# Nanobody mutations against a bacterial GIY-YIG nuclease

The target was a bacterial GIY-YIG nuclease family protein.

Target sequence: MSKSTVTYLIHFERPIGNPDNPRGQAQHYIGCATGGHEGFRRRIEEHRKGAGARIMAFVTQTGISWDVVRTWEGTDFQIEKRLKAIHKAKRVCPICSQKKGDK

Starting nanobody, numbered sequentially rather than by an antibody scheme: QVQLVESGGGLVQPGRSLRLSCAASGYSFIGFLMAWYRQAPGKQRELVASIRSSGRANYADSVKGRFTISRDNGKNTVYLQMNSLKPEDTAVYYCNVGYFDYWGQGTQVTVSS

Backbone model:
């Protein structure tokens, strides 16, 4: 059975969190699925159904549109750890980085 | 089992139009960013346009006002309408979803002056 992972970046159409507290807002989710492409597809279907990570369940249940905008394939979760250590998912989001002109 | 099949390319004179299509199979891509890229000989592949599930699109500056991306989620298909074609648009055009490392054969667009 394949042990490959898919790390993925989801972009929300609107930020979530308290509008009166900008530093408490988020517009991205970074996730990781084991089981290759098949495991990734199941994980995305869980998010679409509002059954999964707490943040994604909230986003889906409130009707906020979202898209998988980037994926990384690997044999472990080092990519997810590196992406989360950046603390700024917008740097690697093609939608957000394109708007600012930086890559 | 994911397959991406680009079509609609060809040889056209400057100022003419082409419509590209990309049919995706093996997986539903609702909820995925869909995009068109192009690669001219000796150059890196570059993003041309992208479209979200909401229908909101983004374009490279070089094609704004001339190219229009659209999608049909029911057919799992993305389109690129290319108007006012220029010799600089000559390239192999590829579609992509979610920036996966899946690339089809592409479709050649040649704009001959």
């Amino acid at each position: 059975m394949s042990k490959s992972t898919v790390t993925y970046l989801i972009h929300f159409e609107r930020p979530i969190g308290n509008p009166d507290n900008p530093r408490g807002q988020a517009q991205h989710y970074i996730g990781c699925a084991t089981g290759g492409h098949e495991g990734f597809r199941r994980r995305i279907e869980e998010h679409r159904k509002g059954a999964g990570a707490r943040i994604m369940a909230f986003v889906t249940q409130t009707g906020i549109s979202w898209d998988v905008v980037r994926t990384w394939e690997g044999t472990d979760f080092q990519i997810e750890k590196r992406l989360k250590a950046i603390h700024k998912a917008k740097r690697v989001c093609p939608i957000c980085s394109q708007k600012k002109g930086d890559k | 089992q994911v397959q991406l099949v680009e079509s609609g390319g060809g040889l056209v004179q400057p100022g003419r139009s082409l419509r590209l299509s990309c049919a995706a199979s093996g997986y539903s891509f609702i909820g995925f960013l869909m995009a068109w890229y192009r690669q001219a000989p000796g150059k890196q592949r570059e993003l041309v346009a992208s479209i979200r599930s909401s229908g909101r699109a983004n374009y490279a500056d070089s094609v704004k006002g001339r190219f229009t991306i659209s999608r049909d989620n029911g057919k799992n298909t993305v389109y690129l309408q290319m108007n006012s074609l220029k010799p600089e648009d000559t390239a192999v055009y590829y579609c992509n979803v979610g920036y996966f490392d899946y690339w089809g054969q592409g479709t050649q667009v040649t704009v001959s002056s």

All structures and outcomes below were computational predictions, and none was measured in a laboratory.

## 1. R52N and G98Y

In the binder's CDR2, Arg52 formed a salt bridge with target Glu13 and lay against Asp67 and Ile95. In CDR3, Gly98 made a backbone hydrogen bond with target strand residue Thr71. Together, R52N and G98Y were predicted to destabilize the complex severely and were discarded. No reliable binding mode emerged. Lost charge pairing or crowding beside the strand could have been responsible.

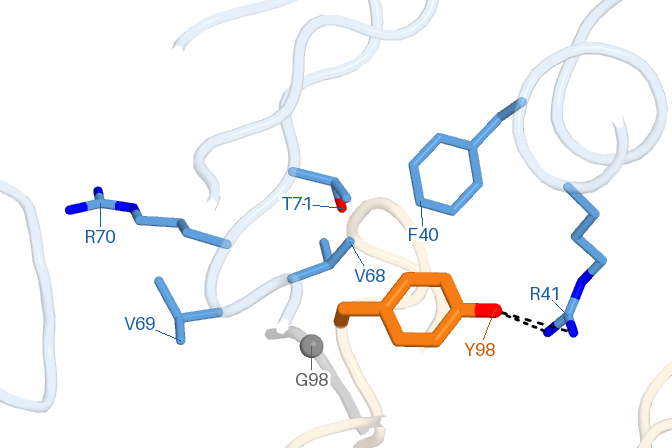
G98Y near target Val68 to Thr71, with the old side chain gray, the new one orange and target residues blue. Only one of the repeated predictions is pictured each time, with dashes for its possible hydrogen bonds; the text counts only contacts that most of the models share.

## 2. I30L

Ile30 in CDR1 hydrogen-bonded through its backbone to Arg48 on a target helix. I30L was predicted to be neutral and was not kept. Leucine made the same bond, as expected for a main-chain contact.

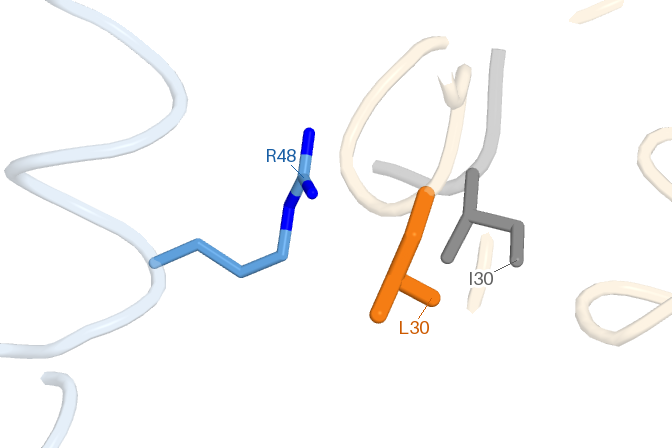
I30L beside target Arg48.

## 3. S54Y and F100M

Ser54 in CDR2 only grazed target Glu13, while Phe100 in CDR3 rested against target Phe40 and Thr71. The variant carrying S54Y and F100M scored below the current lead, still the starting design, and was dropped. Its placement on the target was uncertain, so contacts could not explain the decline or assign it to either mutation.

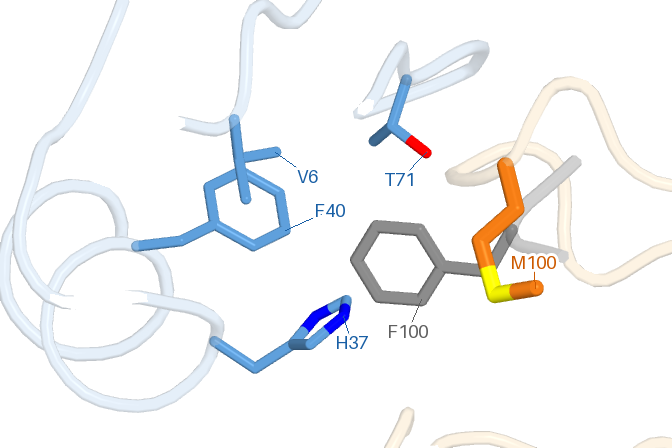
F100M with target His37, Phe40 and Thr71.

## 4. Y27I

Tyr27 in CDR1 leaned on target helix residue Arg41. With Y27I, predicted binding was essentially unchanged, and tyrosine stayed. Isoleucine also met Arg41, although binder Arg52 lost its contact with target Asp67. An aliphatic side chain apparently served as well as a ring here.

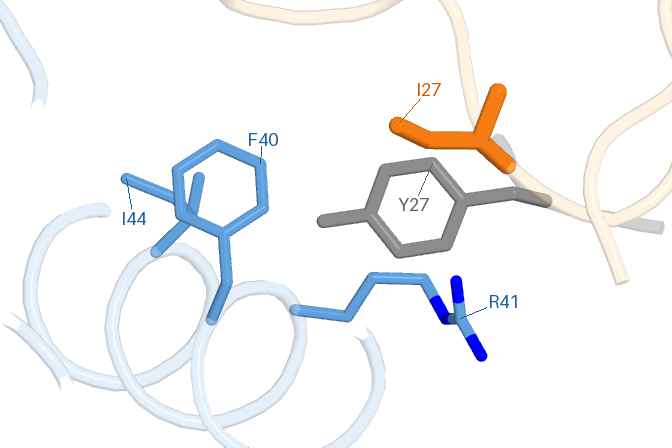
Y27I near target Phe40, Arg41 and Ile44.

## 5. L33S and Y99H

Leu33 in CDR1 paired its backbone with target Val68 and nestled against Val69, Pro94 and Ile95. Tyr99 in CDR3 lay against target Arg70. L33S with Y99H was predicted to bind worse, and neither mutation was retained. The complex could not be modelled with confidence. Small, polar serine may have covered leucine's hydrophobic patch poorly, but its effect was not separated from that of histidine.

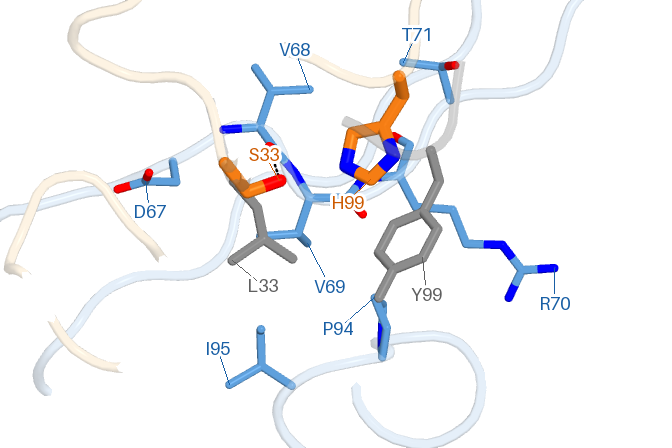
L33S and Y99H with target Asp67 to Thr71, Pro94 and Ile95.

## 6. R56K

Arg56 in CDR2 had only marginal contact with target Glu13. R56K scored level with the current lead and was set aside. Lysine remained equally peripheral, while binder Phe100 exchanged contact with target Thr71 for Glu73. Keeping the positive charge at such a loose contact probably changed little.

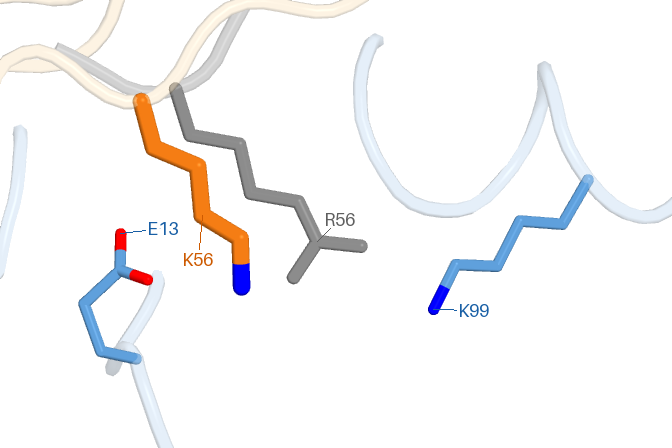
R56K near target Glu13 and Lys99.

## 7. L33V and Y99W

This step returned to binder Leu33, on the target's Val69, Pro94 and Ile95 patch, and Tyr99, beside target Arg70. The combination of L33V and Y99W was predicted to be deleterious and was rejected. No dependable arrangement of the chains was found. Valine may have been too short for the patch, tryptophan too bulky beside the strand, or both.

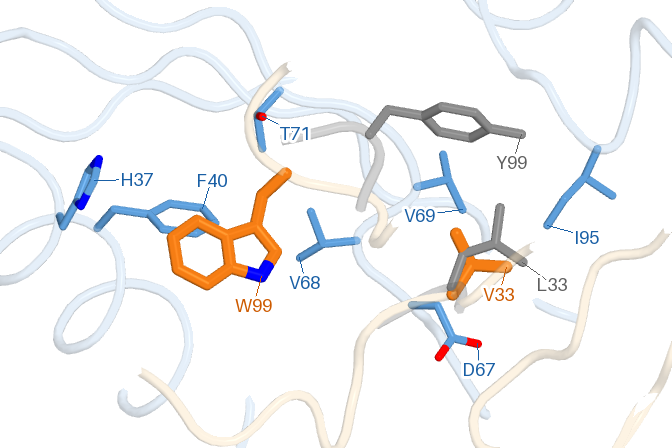
L33V and Y99W with target Asp67, Val68, Val69, Thr71 and Ile95.

## 8. L33D

L33D changed only the binder leucine that paired with target Val68 and covered the neighboring nonpolar patch. The variant was predicted to bind far worse, so leucine remained. It had no trustworthy docked structure. Placing a carboxylate against Val69, Pro94 and Ile95, close to acidic Asp67, was probably costly. This single mutation showed that position 33 mattered in its own right.

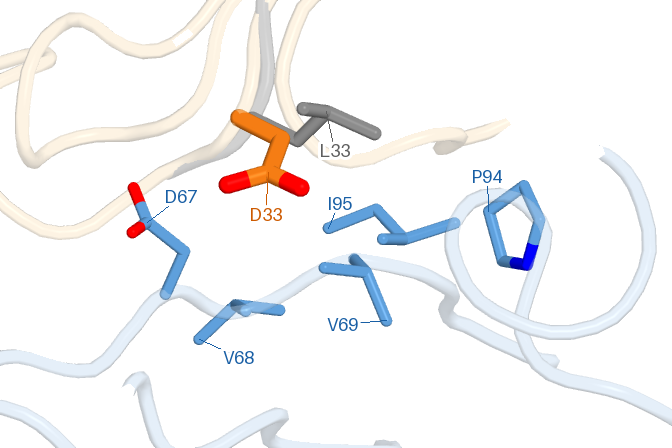
L33D laid onto the earlier design's pose, with target Asp67, Val68, Val69, Pro94 and Ile95.

## 9. S53T

Ser53 in CDR2 hydrogen-bonded to target strand residue Asp67 through both backbone and side chain. S53T was predicted to stabilize the complex, and the variant became the current lead. Threonine preserved these bonds, while binder Tyr102 lost its hydrogen bond and packing with target His37. The contacts did not explain the gain, though the branched side chain may have steadied the loop.

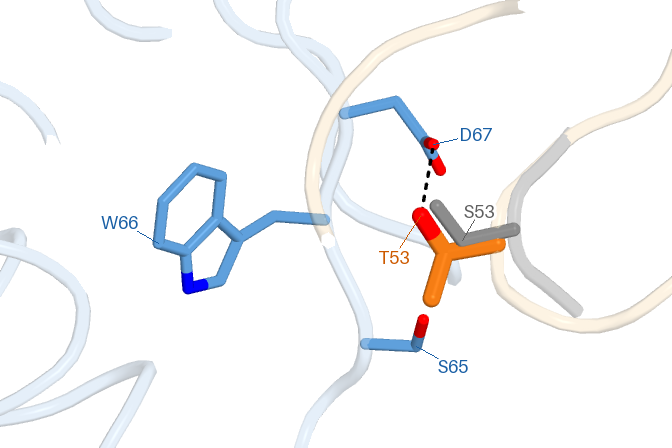
S53T beside target Ser65, Trp66 and Asp67.

## 10. F100S

Binder Phe100 sat against target Phe40 and Thr71. Replacing it through F100S was predicted to make no appreciable difference, and the mutation was not adopted. Serine merely brushed Thr71, and binder Arg52 lost contact with target Asp67. Despite its packing, the ring seemed dispensable.

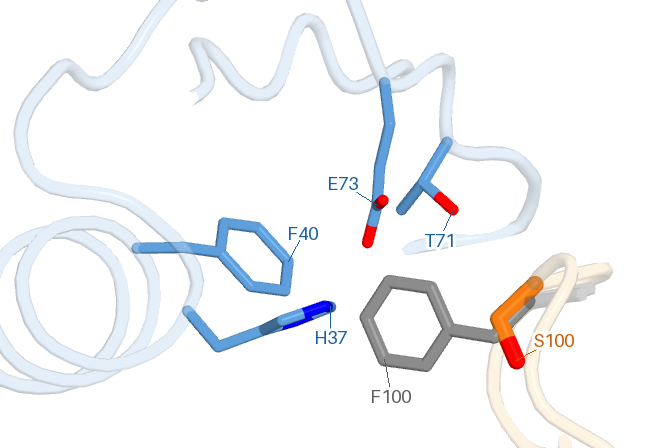
F100S with target His37, Phe40, Thr71 and Glu73.

## 11. F32Y

Phe32 in CDR1 lay among target Phe40, Ile44 and Val68, where helix met strand. F32Y scored on a par with the current lead, which kept phenylalanine. Tyrosine touched the same residues, suggesting that the shared ring supplied the packing and the hydroxyl added little.

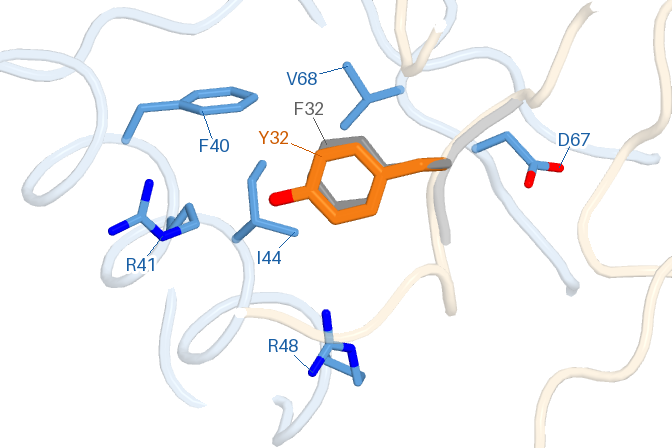
F32Y with target Phe40, Ile44 and Val68.

## 12. Y99G

Y99G removed the binder's CDR3 side chain that rested on target Arg70. The variant scored above the current lead and replaced it. Gly99 only skimmed target Val69, Arg70 and Thr71, but binder Tyr27 gained a hydrogen bond to target His37 and packing against Phe40. Binder Asp61 also came near the like-charged target Asp102. Glycine's small size and flexibility may have let CDR3 settle along the strand and CDR1 approach the helix.

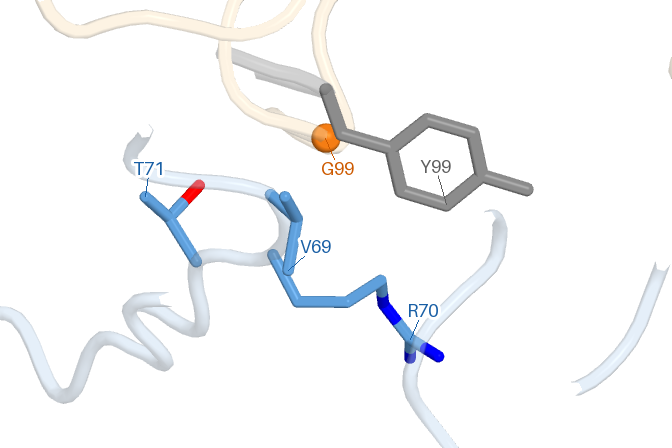
Y99G beside target Val69, Arg70 and Thr71.

## 13. I30G

Binder Ile30 still reached target Arg48 through its backbone. Removing the side chain with I30G was predicted to be neutral, and the current lead stood. Glycine kept the hydrogen bond. Elsewhere, target Asp102 lost both its unfavorable proximity to binder Asp61 and a salt bridge with binder Lys64. As with leucine, the side chain at position 30 appeared unimportant.

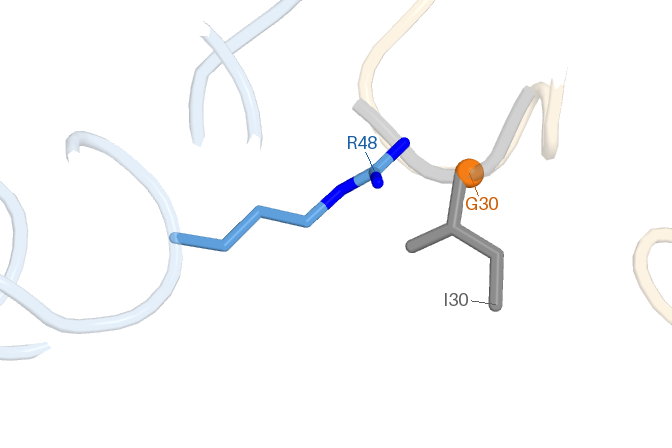
I30G beside target Arg48.

## 14. S54N and G98M

Binder Ser54 lightly touched target Glu13 and Ser65, and Gly98 paired its backbone with target Arg70 and Thr71. Introducing S54N and G98M was predicted to destabilize the complex, so both were discarded.

Asn54 hydrogen-bonded to Glu13 and packed against it and Ser65. Met98 contacted Val69, but the backbone pairing was gone. Binder Tyr27 traded its His37 and Phe40 contacts for a hydrogen bond to the target Arg41 backbone, and framework Leu47 left target Gln98. Disrupted strand pairing was a plausible cause, although neither mutation was tested alone.

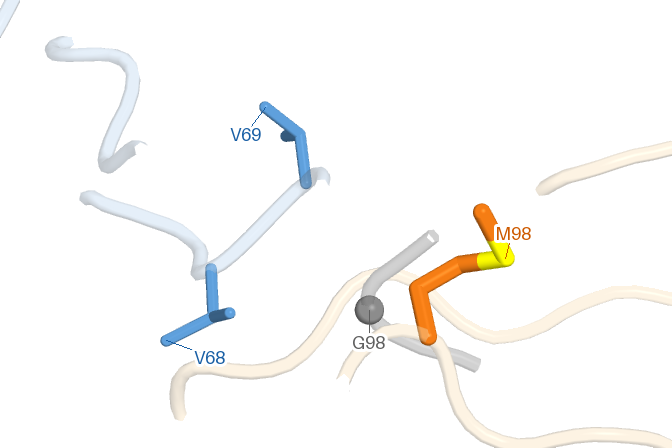
G98M with target Val68 and Val69.

## 15. S50Y

Ser50 in CDR2 made only glancing contact with target helix residue Gln98. S50Y was predicted to bind about as well as the current lead and was not carried forward. Tyrosine reached target Ile95 and Gln98, while binder Arg52 left target Asp67 and binder Asp61 and Lys64 parted from target Asp102. The gains and losses may have cancelled.

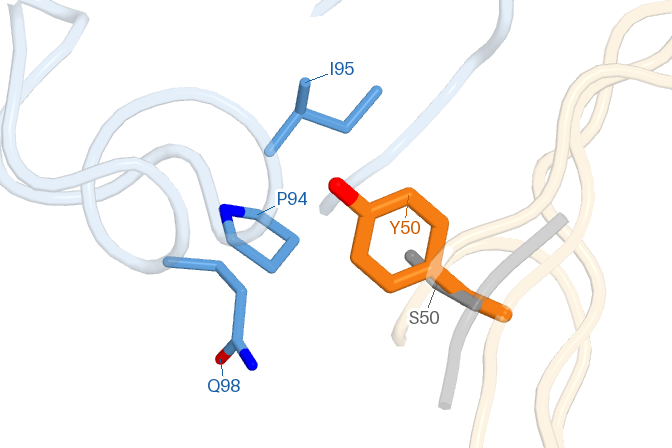
S50Y near target Pro94, Ile95 and Gln98.

## 16. D101S

Asp101 in CDR3 was at the edge of the interface, scarcely meeting target Thr71. D101S neither raised nor lowered predicted stability, and aspartate was retained. Serine had no persistent target contact. Binder Gly99 gained a backbone hydrogen bond to target Thr71, while the binder's Tyr27 lost Phe40 and its Lys64 lost Asp102. The charge at position 101 seemed to contribute little.

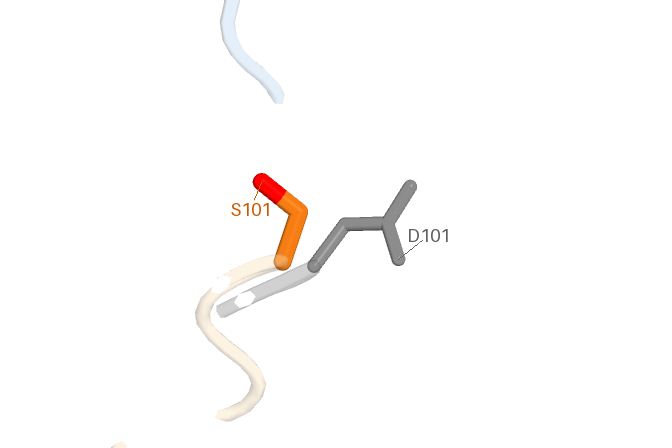
D101S, with no target residue close enough to be drawn.

## 17. F100N

Binder Phe100 now lay against target His37, Phe40 and Thr71, with a backbone hydrogen bond to Thr71. The predicted effect of F100N was neutral, leaving the current lead in place. Asparagine kept only slight contact with Thr71. Binder Asn58 gained a hydrogen bond to target Gln98, while binder Leu47 lost contact there and Tyr27 withdrew from target His37 and Phe40. Like serine earlier, asparagine suggested that this position did not require a ring.

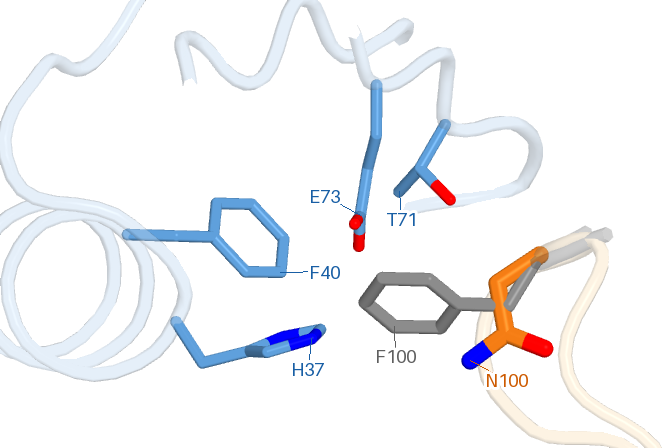
F100N with target His37, Phe40, Thr71 and Glu73.

## 18. G31N and Y102K

Gly31 in CDR1 paired its backbone with target Val68, and Tyr102 in CDR3 had no lasting target contact. G31N with Y102K was predicted to be beneficial, and both entered the current lead.

Asn31 kept the Val68 pairing, hydrogen-bonded to target Arg48 and the Trp66 backbone, and packed against Trp66. Lys102 stayed clear of the target. Binder Gly98 gained a backbone hydrogen bond to target Thr71 as Phe100 lost its own, and binder Asp61 moved away from target Asp102. An amide bridging helix and strand offered a plausible explanation, but the paired mutations could not be credited separately.

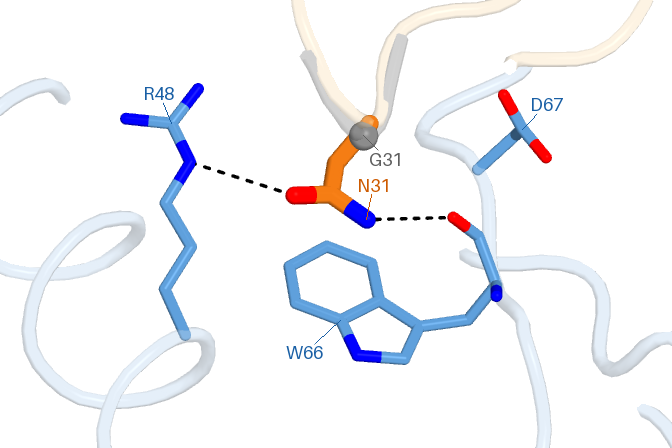
G31N with target Arg48, Trp66 and Asp67.

## Final design

The best design carried G31N, S53T, Y99G and Y102K. It was predicted to bind far better than the starting nanobody, with a confidently modelled interface.

Final sequence: QVQLVESGGGLVQPGRSLRLSCAASGYSFINFLMAWYRQAPGKQRELVASIRTSGRANYADSVKGRFTISRDNGKNTVYLQMNSLKPEDTAVYYCNVGGFDKWGQGTQVTVSS

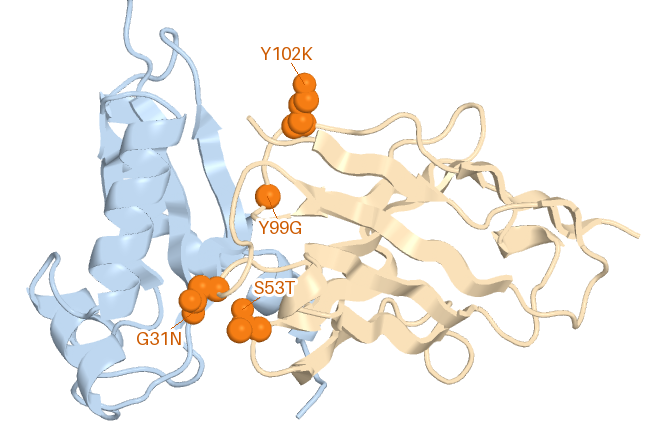
The final complex, with the target pale blue, the binder pale orange and side chains that differ from the start shown as orange spheres.

## What the predictions favored

The predictions favored a binder that paired its backbone with the target's Val68 to Thr71 strand, using Asn31 and Leu33 in CDR1 and Gly98 and Gly99 in CDR3. Glycine was preferred to tyrosine at 99. Both variants with a larger residue at 98 scored lower, although each carried another mutation.

Around this pairing, the favored binder placed leucine at 33 on target Val69, Pro94 and Ile95, and an aromatic ring at 32 against Phe40, Ile44 and Val68. Its polar contacts included Thr53 with target Asp67, Asn31 with Trp66 and Arg48, and Arg52 and Arg56 with Glu13. The need for Asn31 or Arg52 was never tested in isolation.

Binder positions 27, 30, 50, 56, 100 and 101 tolerated the single mutations tried, and extra contacts alone did not ensure better predicted binding. The predictions argued most clearly against aspartate at 33 and, more tentatively, against shortening that leucine or adding bulk where CDR3 met the strand.